Researcher: The target is small ribosomal subunit protein bS6, from the Bacteroidota/Chlorobiota group.
Target sequence: MSTTRHYETTVIINGMLEEKQISDAVERVSDFITKHGGSISEADHWGRKRLAYPISKKNNGYYVRFEYTAPGEIVAPLARHCRIDDDVLRELTLVLSDRDLKKREETAARIAEAEAAAAEAAENDDDDDDDDDDM
Starting binder, the first template: GEEEEIFEKLTDFLWDLRILKVKLKNPRYDPEQLLEYFLYLYREFVELYREDGAEVSEEFREFFEELSELFRAYYRAFKKKIEKEENQ

This is the structural model for those sequences.
Amino acid sequence: MSTTRHYETTVIINGMLEEKQISDAVERVSDFITKHGGSISEADHWGRKRLAYPISKKNNGYYVRFEYTAPGEIVAPLARHCRIDDDVLRELTLVLSDRDLKKREETAARIAEAEAAAAEAAENDDDDDDDDDDM
Amino acid sequence: GEEEEIFEKLTDFLWDLRILKVKLKNPRYDPEQLLEYFLYLYREFVELYREDGAEVSEEFREFFEELSELFRAYYRAFKKKIEKEENQ
């Protein structure tokens, strides 16, 4: 059996396409991952980002990030699949080591703790903080 | 041709830097992990620039120079981000 590893793939779709074309391109990538033994745990749509660079005349990319586990044999075929897809501008796949995953979990815990603390402070201060209501 | 291949490599660098910029703004990412990949990209770019930068047309030379400025700007941004987290 081939070794399963944790991957992160970021894809940039041509943002000048219509929404359905973008959605279809994203699905082609996610379908490729699952059909080749991948199990997707996250699919983050970061949305359209403008590019101010004139060289390609493309000034808009739609960013999607997939986190998944898969056999290592997926990496080259996925890169080829994306490279030949005219709607996909860039694919970047990184292997997430145990250290990478642990660091991300620690960071997520700190963010969740900070968000919970902020929510708790806001709940406690809601009545008192109508001072912005100088209004 | 050879210039087309160089153009594709430069464009790839630009897209990869954009990906890193988006990730650096996301607090779930460890800036040191992102820096490791950035330094790999920077080394690859410097090698390409040293080998091909003087032999390309003026248009591509301007692209090389602009991309070089972008790499240096990102390096400074990474250093600032990491120093900020070390002080917190």

Modeller: The structures are computed, and every change in binding is a prediction, not a measurement.

Researcher: Trial 1 is W15V. What does W15 do?

Modeller: It sits in the binder's helix 1, against the target's I12, L51, L89 and R90. V15 is predicted to bind far worse, and the model finds no pose it trusts, so the template stays. Valine is much smaller and probably fills too little of that largely greasy patch.

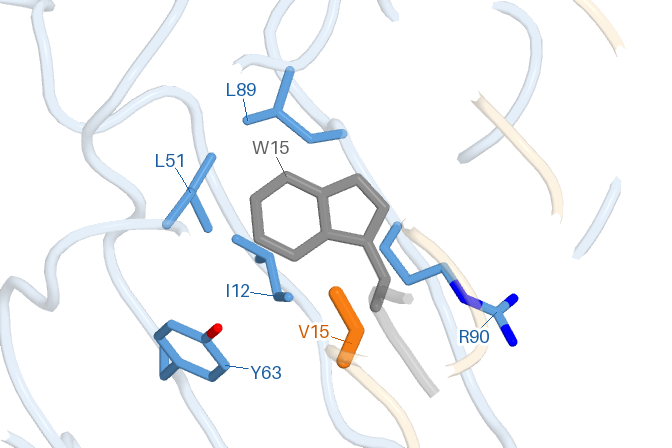
W15V in close-up, with the old side chain gray, the new one orange and the target's I12, L51, Y63, L89 and R90 blue. These views use one predicted model apiece and draw its polar contacts as dashes; only those that persist from model to model count as bonds in the text.

Researcher: Trial 2 pairs W15L with Y37K. Where is Y37?

Modeller: In helix 2, lying on the target's L92 and L94. The pair comes out behind in the prediction, and the template is unchanged. L15 still reaches all four of W15's target residues, and K37 still touches both leucines, though the whole pose shifts. A charged lysine suits two leucines poorly, which may be the cost, but the trial can't separate the edits.

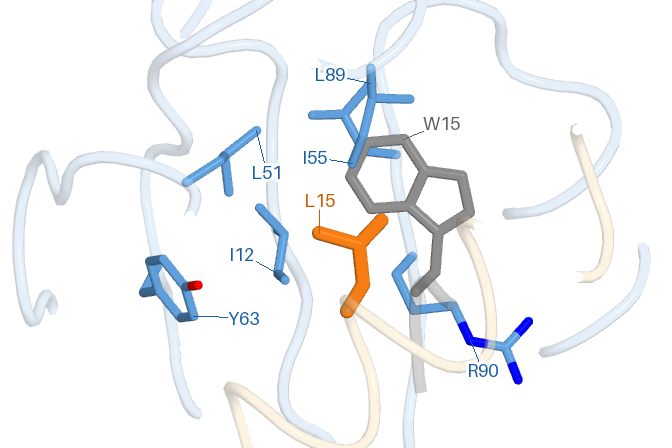
W15L beside the target's I12, L51, I55, Y63, L89 and R90.

Researcher: Trial 3 is K23H + E36W + F63Y.

Modeller: In helix 1, K23 forms a salt bridge with the target's E8 and lies along W46. E36, in helix 2, pairs with the target's R99, while F63, in helix 3, only grazes Y53. Predicted binding is far weaker, with no reliable pose, so none of the three is kept. E36W removes a negative charge facing an arginine, a plausible part of the loss, but the blame can't be divided.

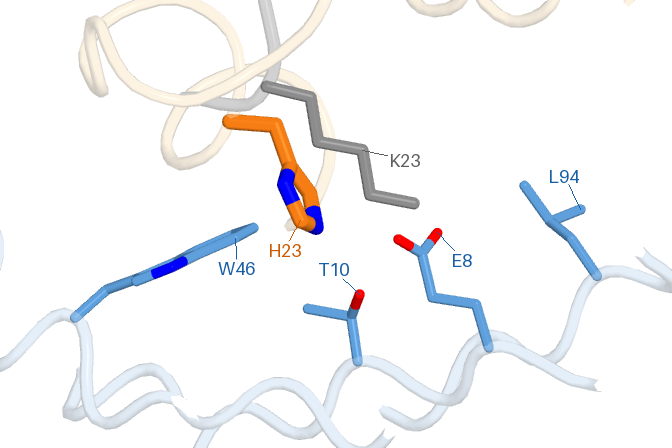
K23H laid onto the earlier design's pose, near the target's E8, T10, W46 and L94.

Researcher: Trial 4 is F7K + D12E, both in helix 1.

Modeller: F7 has no steady contact with the target, whereas D12 forms a salt bridge with the target's R90. The prediction hardly moves, and the template stays. K7 now touches the target's I55, and E12 keeps the bridge to R90. Aspartate and glutamate carry the same charge, which probably explains why that swap is tolerated.

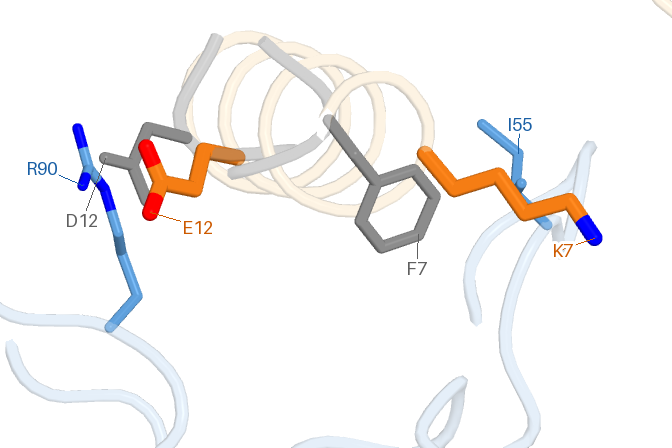
F7K and D12E, with the target's I55 and R90.

Researcher: Trial 5 is R28A + F63Y. What does R28 touch?

Modeller: From its loop, it brushes the target's E42, R104, T107 and I111; F63 is again near Y53. Predicted binding is about the same, so neither edit is carried forward. A28 loses the graze on E42, and Y63 rests on the target's I55. R28's contacts were slight, so losing its long side chain may cost little. F63Y also looks tolerable here, which shifts suspicion for trial 3 towards K23H and E36W.

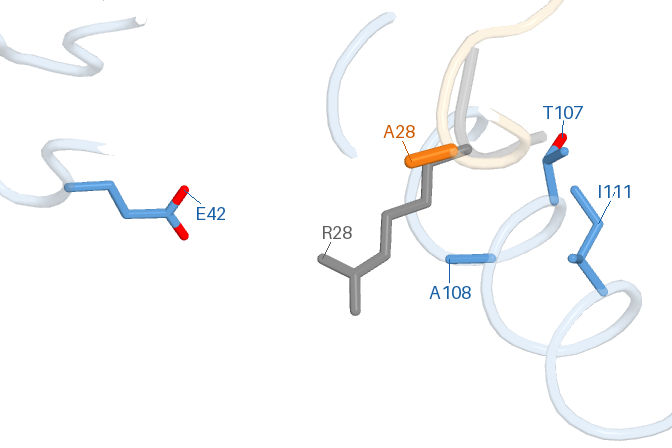
R28A near the target's E42, T107, A108 and I111.

Researcher: Trial 6 is V22E + R28Q + Q33T.

Modeller: V22, in helix 1, lies against the target's W46, K49 and Y63. R28 has the same light contacts as before, and Q33, in helix 2, rests on the target's D100. This trio is predicted to bind better, and all three edits enter the template. E22 keeps V22's contacts and adds a salt bridge to K49. Q28 still only skims the target, and T33 has less hold on D100. The new charge pairing is the likeliest gain, though the edits aren't tested apart.

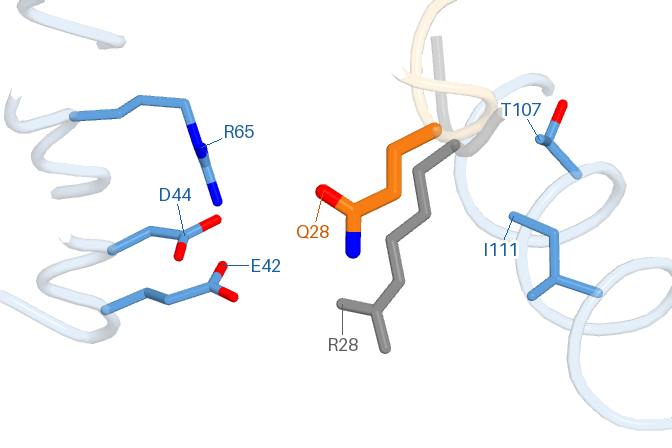
R28Q near the target's E42, D44, R65, T107 and I111.

Researcher: Trial 7 is R18M + K21A + Y37A.

Modeller: In helix 1 of the new template, R18 touches the target's L51, Y53 and I55 and hydrogen-bonds to the backbone of Y53. K21 hydrogen-bonds to the backbone of the target's D133, and Y37 still covers L92 and L94. The trio is predicted to bind more weakly, and the template holds. M18 keeps only L51, A21 has no steady contact, A37 just grazes L94, and the pose shifts. Lost polar contacts and a smaller side chain at 37 could all contribute, in unknown shares.

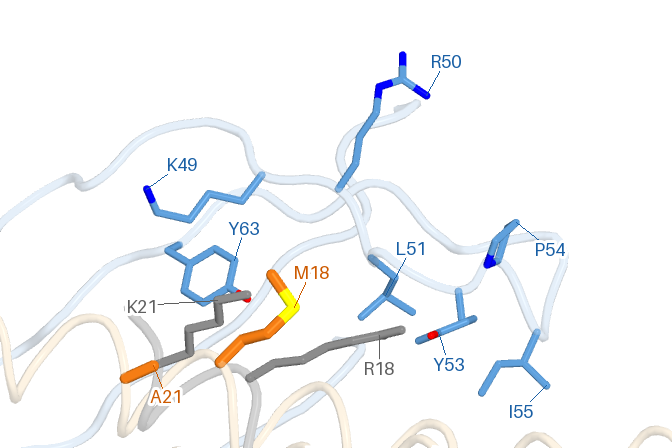
R18M and K21A, with the target's K49, R50, L51, Y53, P54, I55 and Y63.

Researcher: Trial 8 is I19V alone.

Modeller: I19, in helix 1, sits on the target's T10, I12 and L92. The variant is predicted to bind worse, so I19 stays. V19 keeps those three contacts and even adds Y63, but its neighbours W15 and R18 let go of the target's I55. Valine is one carbon shorter, so a slightly looser fit is a fair guess.

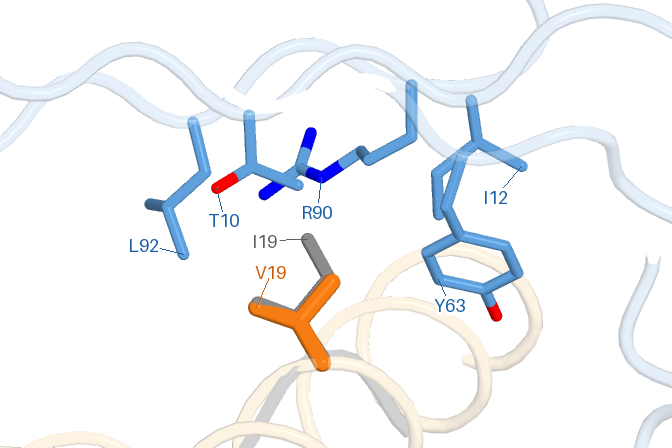
I19V among the target's T10, I12, Y63, R90 and L92.

Researcher: Trial 9 is I19M + K23F + Y37F.

Modeller: The old residues are the ones on T10, I12 and L92, on E8 and W46, and on L92 and L94. Predicted binding is far weaker, with no dependable pose, and the template is kept. K23F gives up the positive charge that faces the target's E8, a likely contributor, but three edits at once leave the cause open.

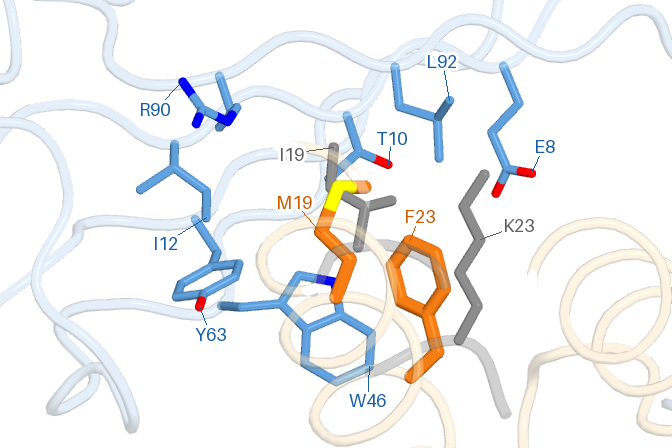
I19M and K23F near the target's E8, T10, I12, W46, Y63, R90 and L92.

Researcher: Trial 10 is K21D + D30E.

Modeller: K21 holds the backbone of the target's D133, and D30, in a loop, lies against K103. The pair falls behind in the prediction, leaving the template as it was. D21 has no steady contact, while E30 still meets K103. The pose shifts too, and R18 loses its hydrogen bond to the backbone of Y53. Swapping a positive charge for a negative one near the target's acidic tail may hurt, though D30E isn't ruled out.

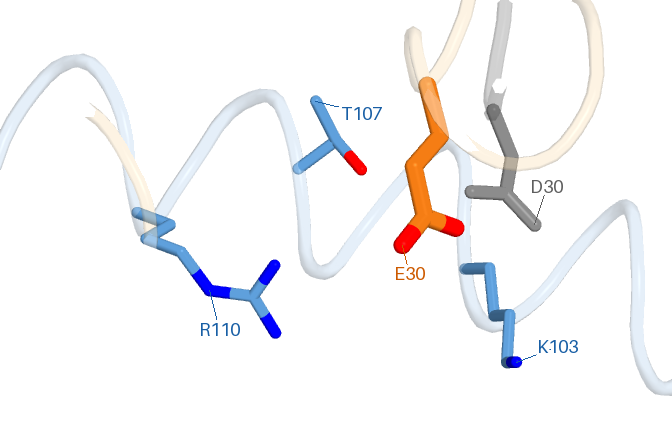
D30E near the target's K103, T107 and R110.

Researcher: Trial 11 is Y29W, a single edit.

Modeller: Y29, in a loop, hydrogen-bonds to the target's E8 and also touches W46 and R104. W29 is predicted to bind far more weakly, and no trustworthy pose emerges, so Y29 remains. Tryptophan is bulkier and lacks tyrosine's hydroxyl, so it probably can't replace both roles.

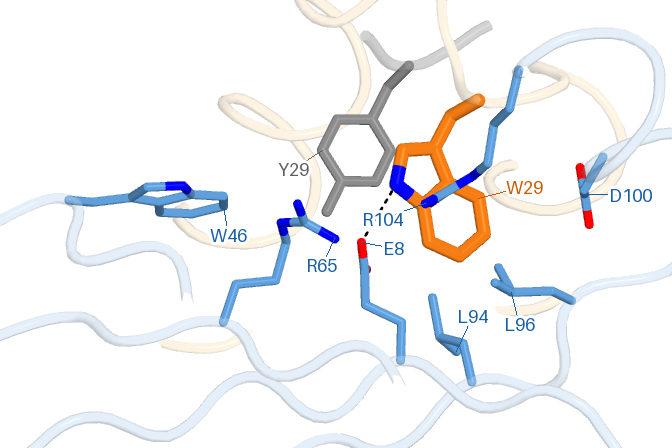
Y29W near the target's E8, W46, R65, L94, L96, D100 and R104.

Researcher: Trial 12 is P27V + E36Q + E85D.

Modeller: P27, in a loop, touches the target's I111; E36 forms its salt bridge with R99; E85, in helix 3, skims R110. The prediction drops far behind, without a confident pose, and the template stands. E36Q removes the charge that pairs with R99, as E36W did, so it is a reasonable suspect, but no trial tests it alone.

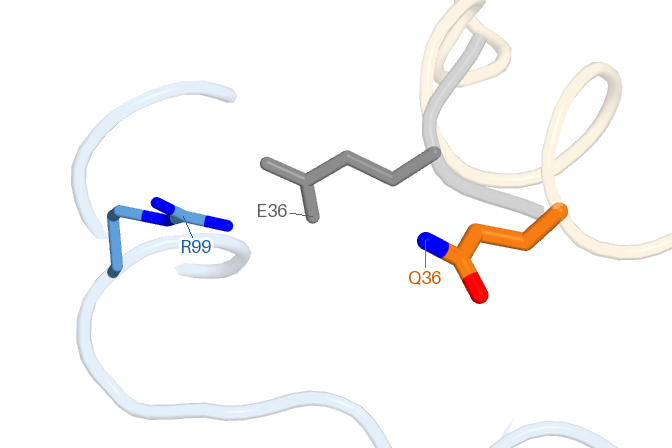
E36Q laid onto the earlier design's pose, with the target's R99.

Researcher: Trial 13 returns to position 15 with W15I.

Modeller: In this template W15 touches the target's I55 as well as I12, L51, L89 and R90. I15 is predicted to bind far worse, again with no settled pose, so W15 is retained. Like valine, isoleucine is smaller than tryptophan and branches close to the backbone, a shape that may suit this helix position badly.

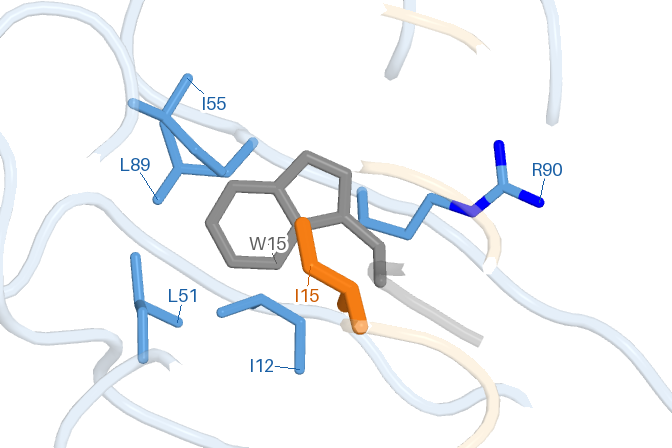
W15I with the target's I12, L51, I55, L89 and R90.

Researcher: Trial 14 is T11E + W15L.

Modeller: T11, in helix 1, touches the target's I55, next to W15's patch. The pair comes out ahead in the prediction, and both edits join the template. E11 now meets the target's S56, and L15 keeps everything W15 held except I55. Leucine is greasy but branches further out than valine or isoleucine, which may be why it fits. The gain belongs to the pair, since neither edit is tried alone.

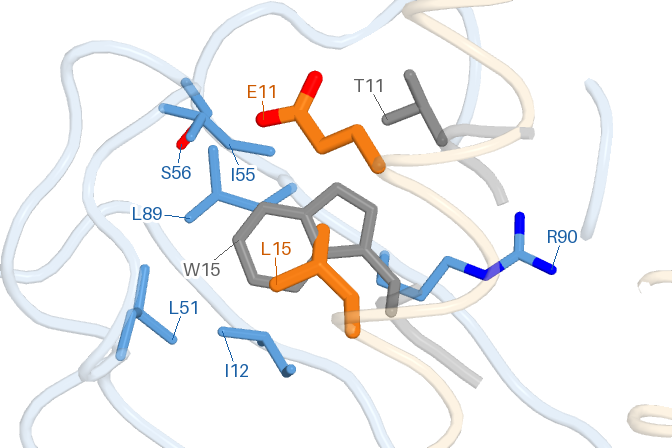
T11E and W15L, with the target's I12, L51, I55, S56, L89 and R90.

Researcher: Trial 15 is E22W.

Modeller: E22 has its salt bridge with the target's K49 and also touches W46. W22 is predicted to bind far more weakly, and E22 stays. It still lies on W46 and K49, but the salt bridge is gone. Losing that charge pair is the likely cost, even with E11 now bridging to the target's K58.

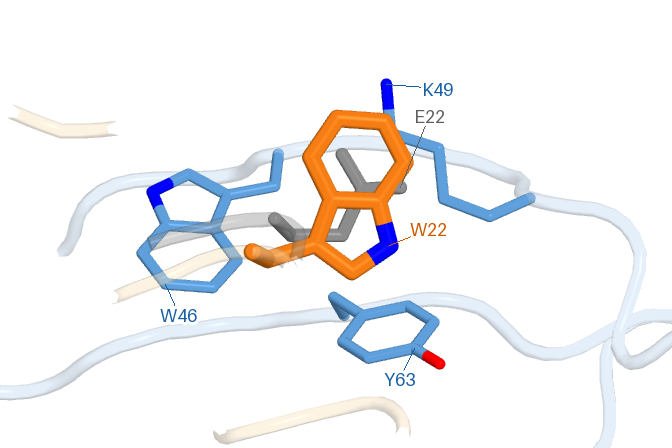
E22W beside the target's W46, K49 and Y63.

Researcher: Trial 16 is L14F.

Modeller: L14, in helix 1, rests on the target's Y53. Predicted binding is stronger, and F14 enters the template. It reaches L51 and P54 as well as Y53, and F63 now touches P54 too. A larger, aromatic side chain probably covers more of this greasy loop.

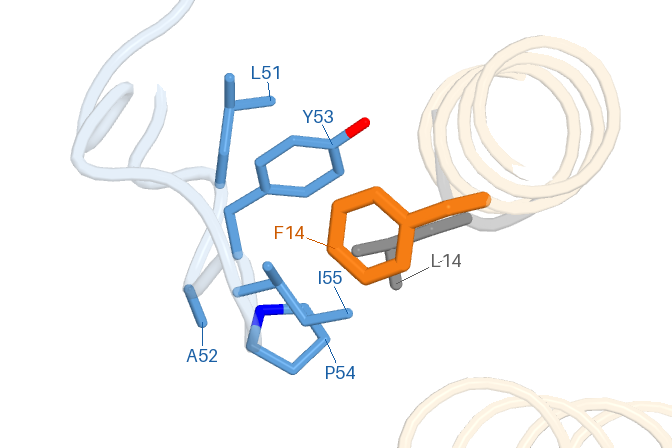
L14F over the target's L51, A52, Y53, P54 and I55.

Researcher: Which design ends up best?

Modeller: The template after L14F, which is predicted to bind far better than the start. It carries T11E, L14F, W15L, V22E, R28Q and Q33T.
Final binder: GEEEEIFEKLEDFFLDLRILKEKLKNPQYDPETLLEYFLYLYREFVELYREDGAEVSEEFREFFEELSELFRAYYRAFKKKIEKEENQ

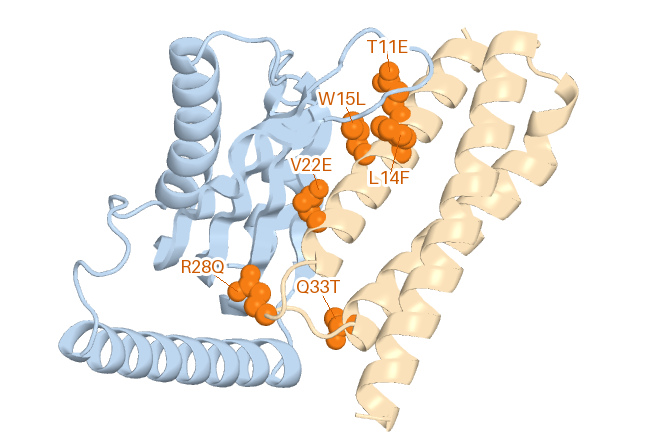
The whole final complex, with the target pale blue, the binder pale orange and the side chains that differ from the start shown as orange spheres.

Researcher: What does this target want from a binder?

Modeller: The predictions favor a helix 1 with a greasy face and charged edges. Position 14 does better with phenylalanine than leucine, over L51, Y53 and P54. Position 15 accepts tryptophan or leucine on I12, L51 and L89, but not valine or isoleucine. Position 19 prefers isoleucine to valine.

Around that core, charges should oppose the target's. An acid at 12 meets R90, and either acid seems to serve. Glutamate at 22 faces K49, where tryptophan fails in the prediction. Lysine at 23 faces E8 and glutamate at 36 faces R99; both look worth keeping, though their replacements were only tested in groups. Tyrosine at 29 should stay, since tryptophan is predicted to be far worse.

Less is certain at 37, where every replacement of tyrosine came with other edits in a losing trial, and at 18 and 21, for the same reason. Positions 28 and 63 look more forgiving. The things to avoid are removing a charge that has a partner and assuming that greasy side chains are interchangeable.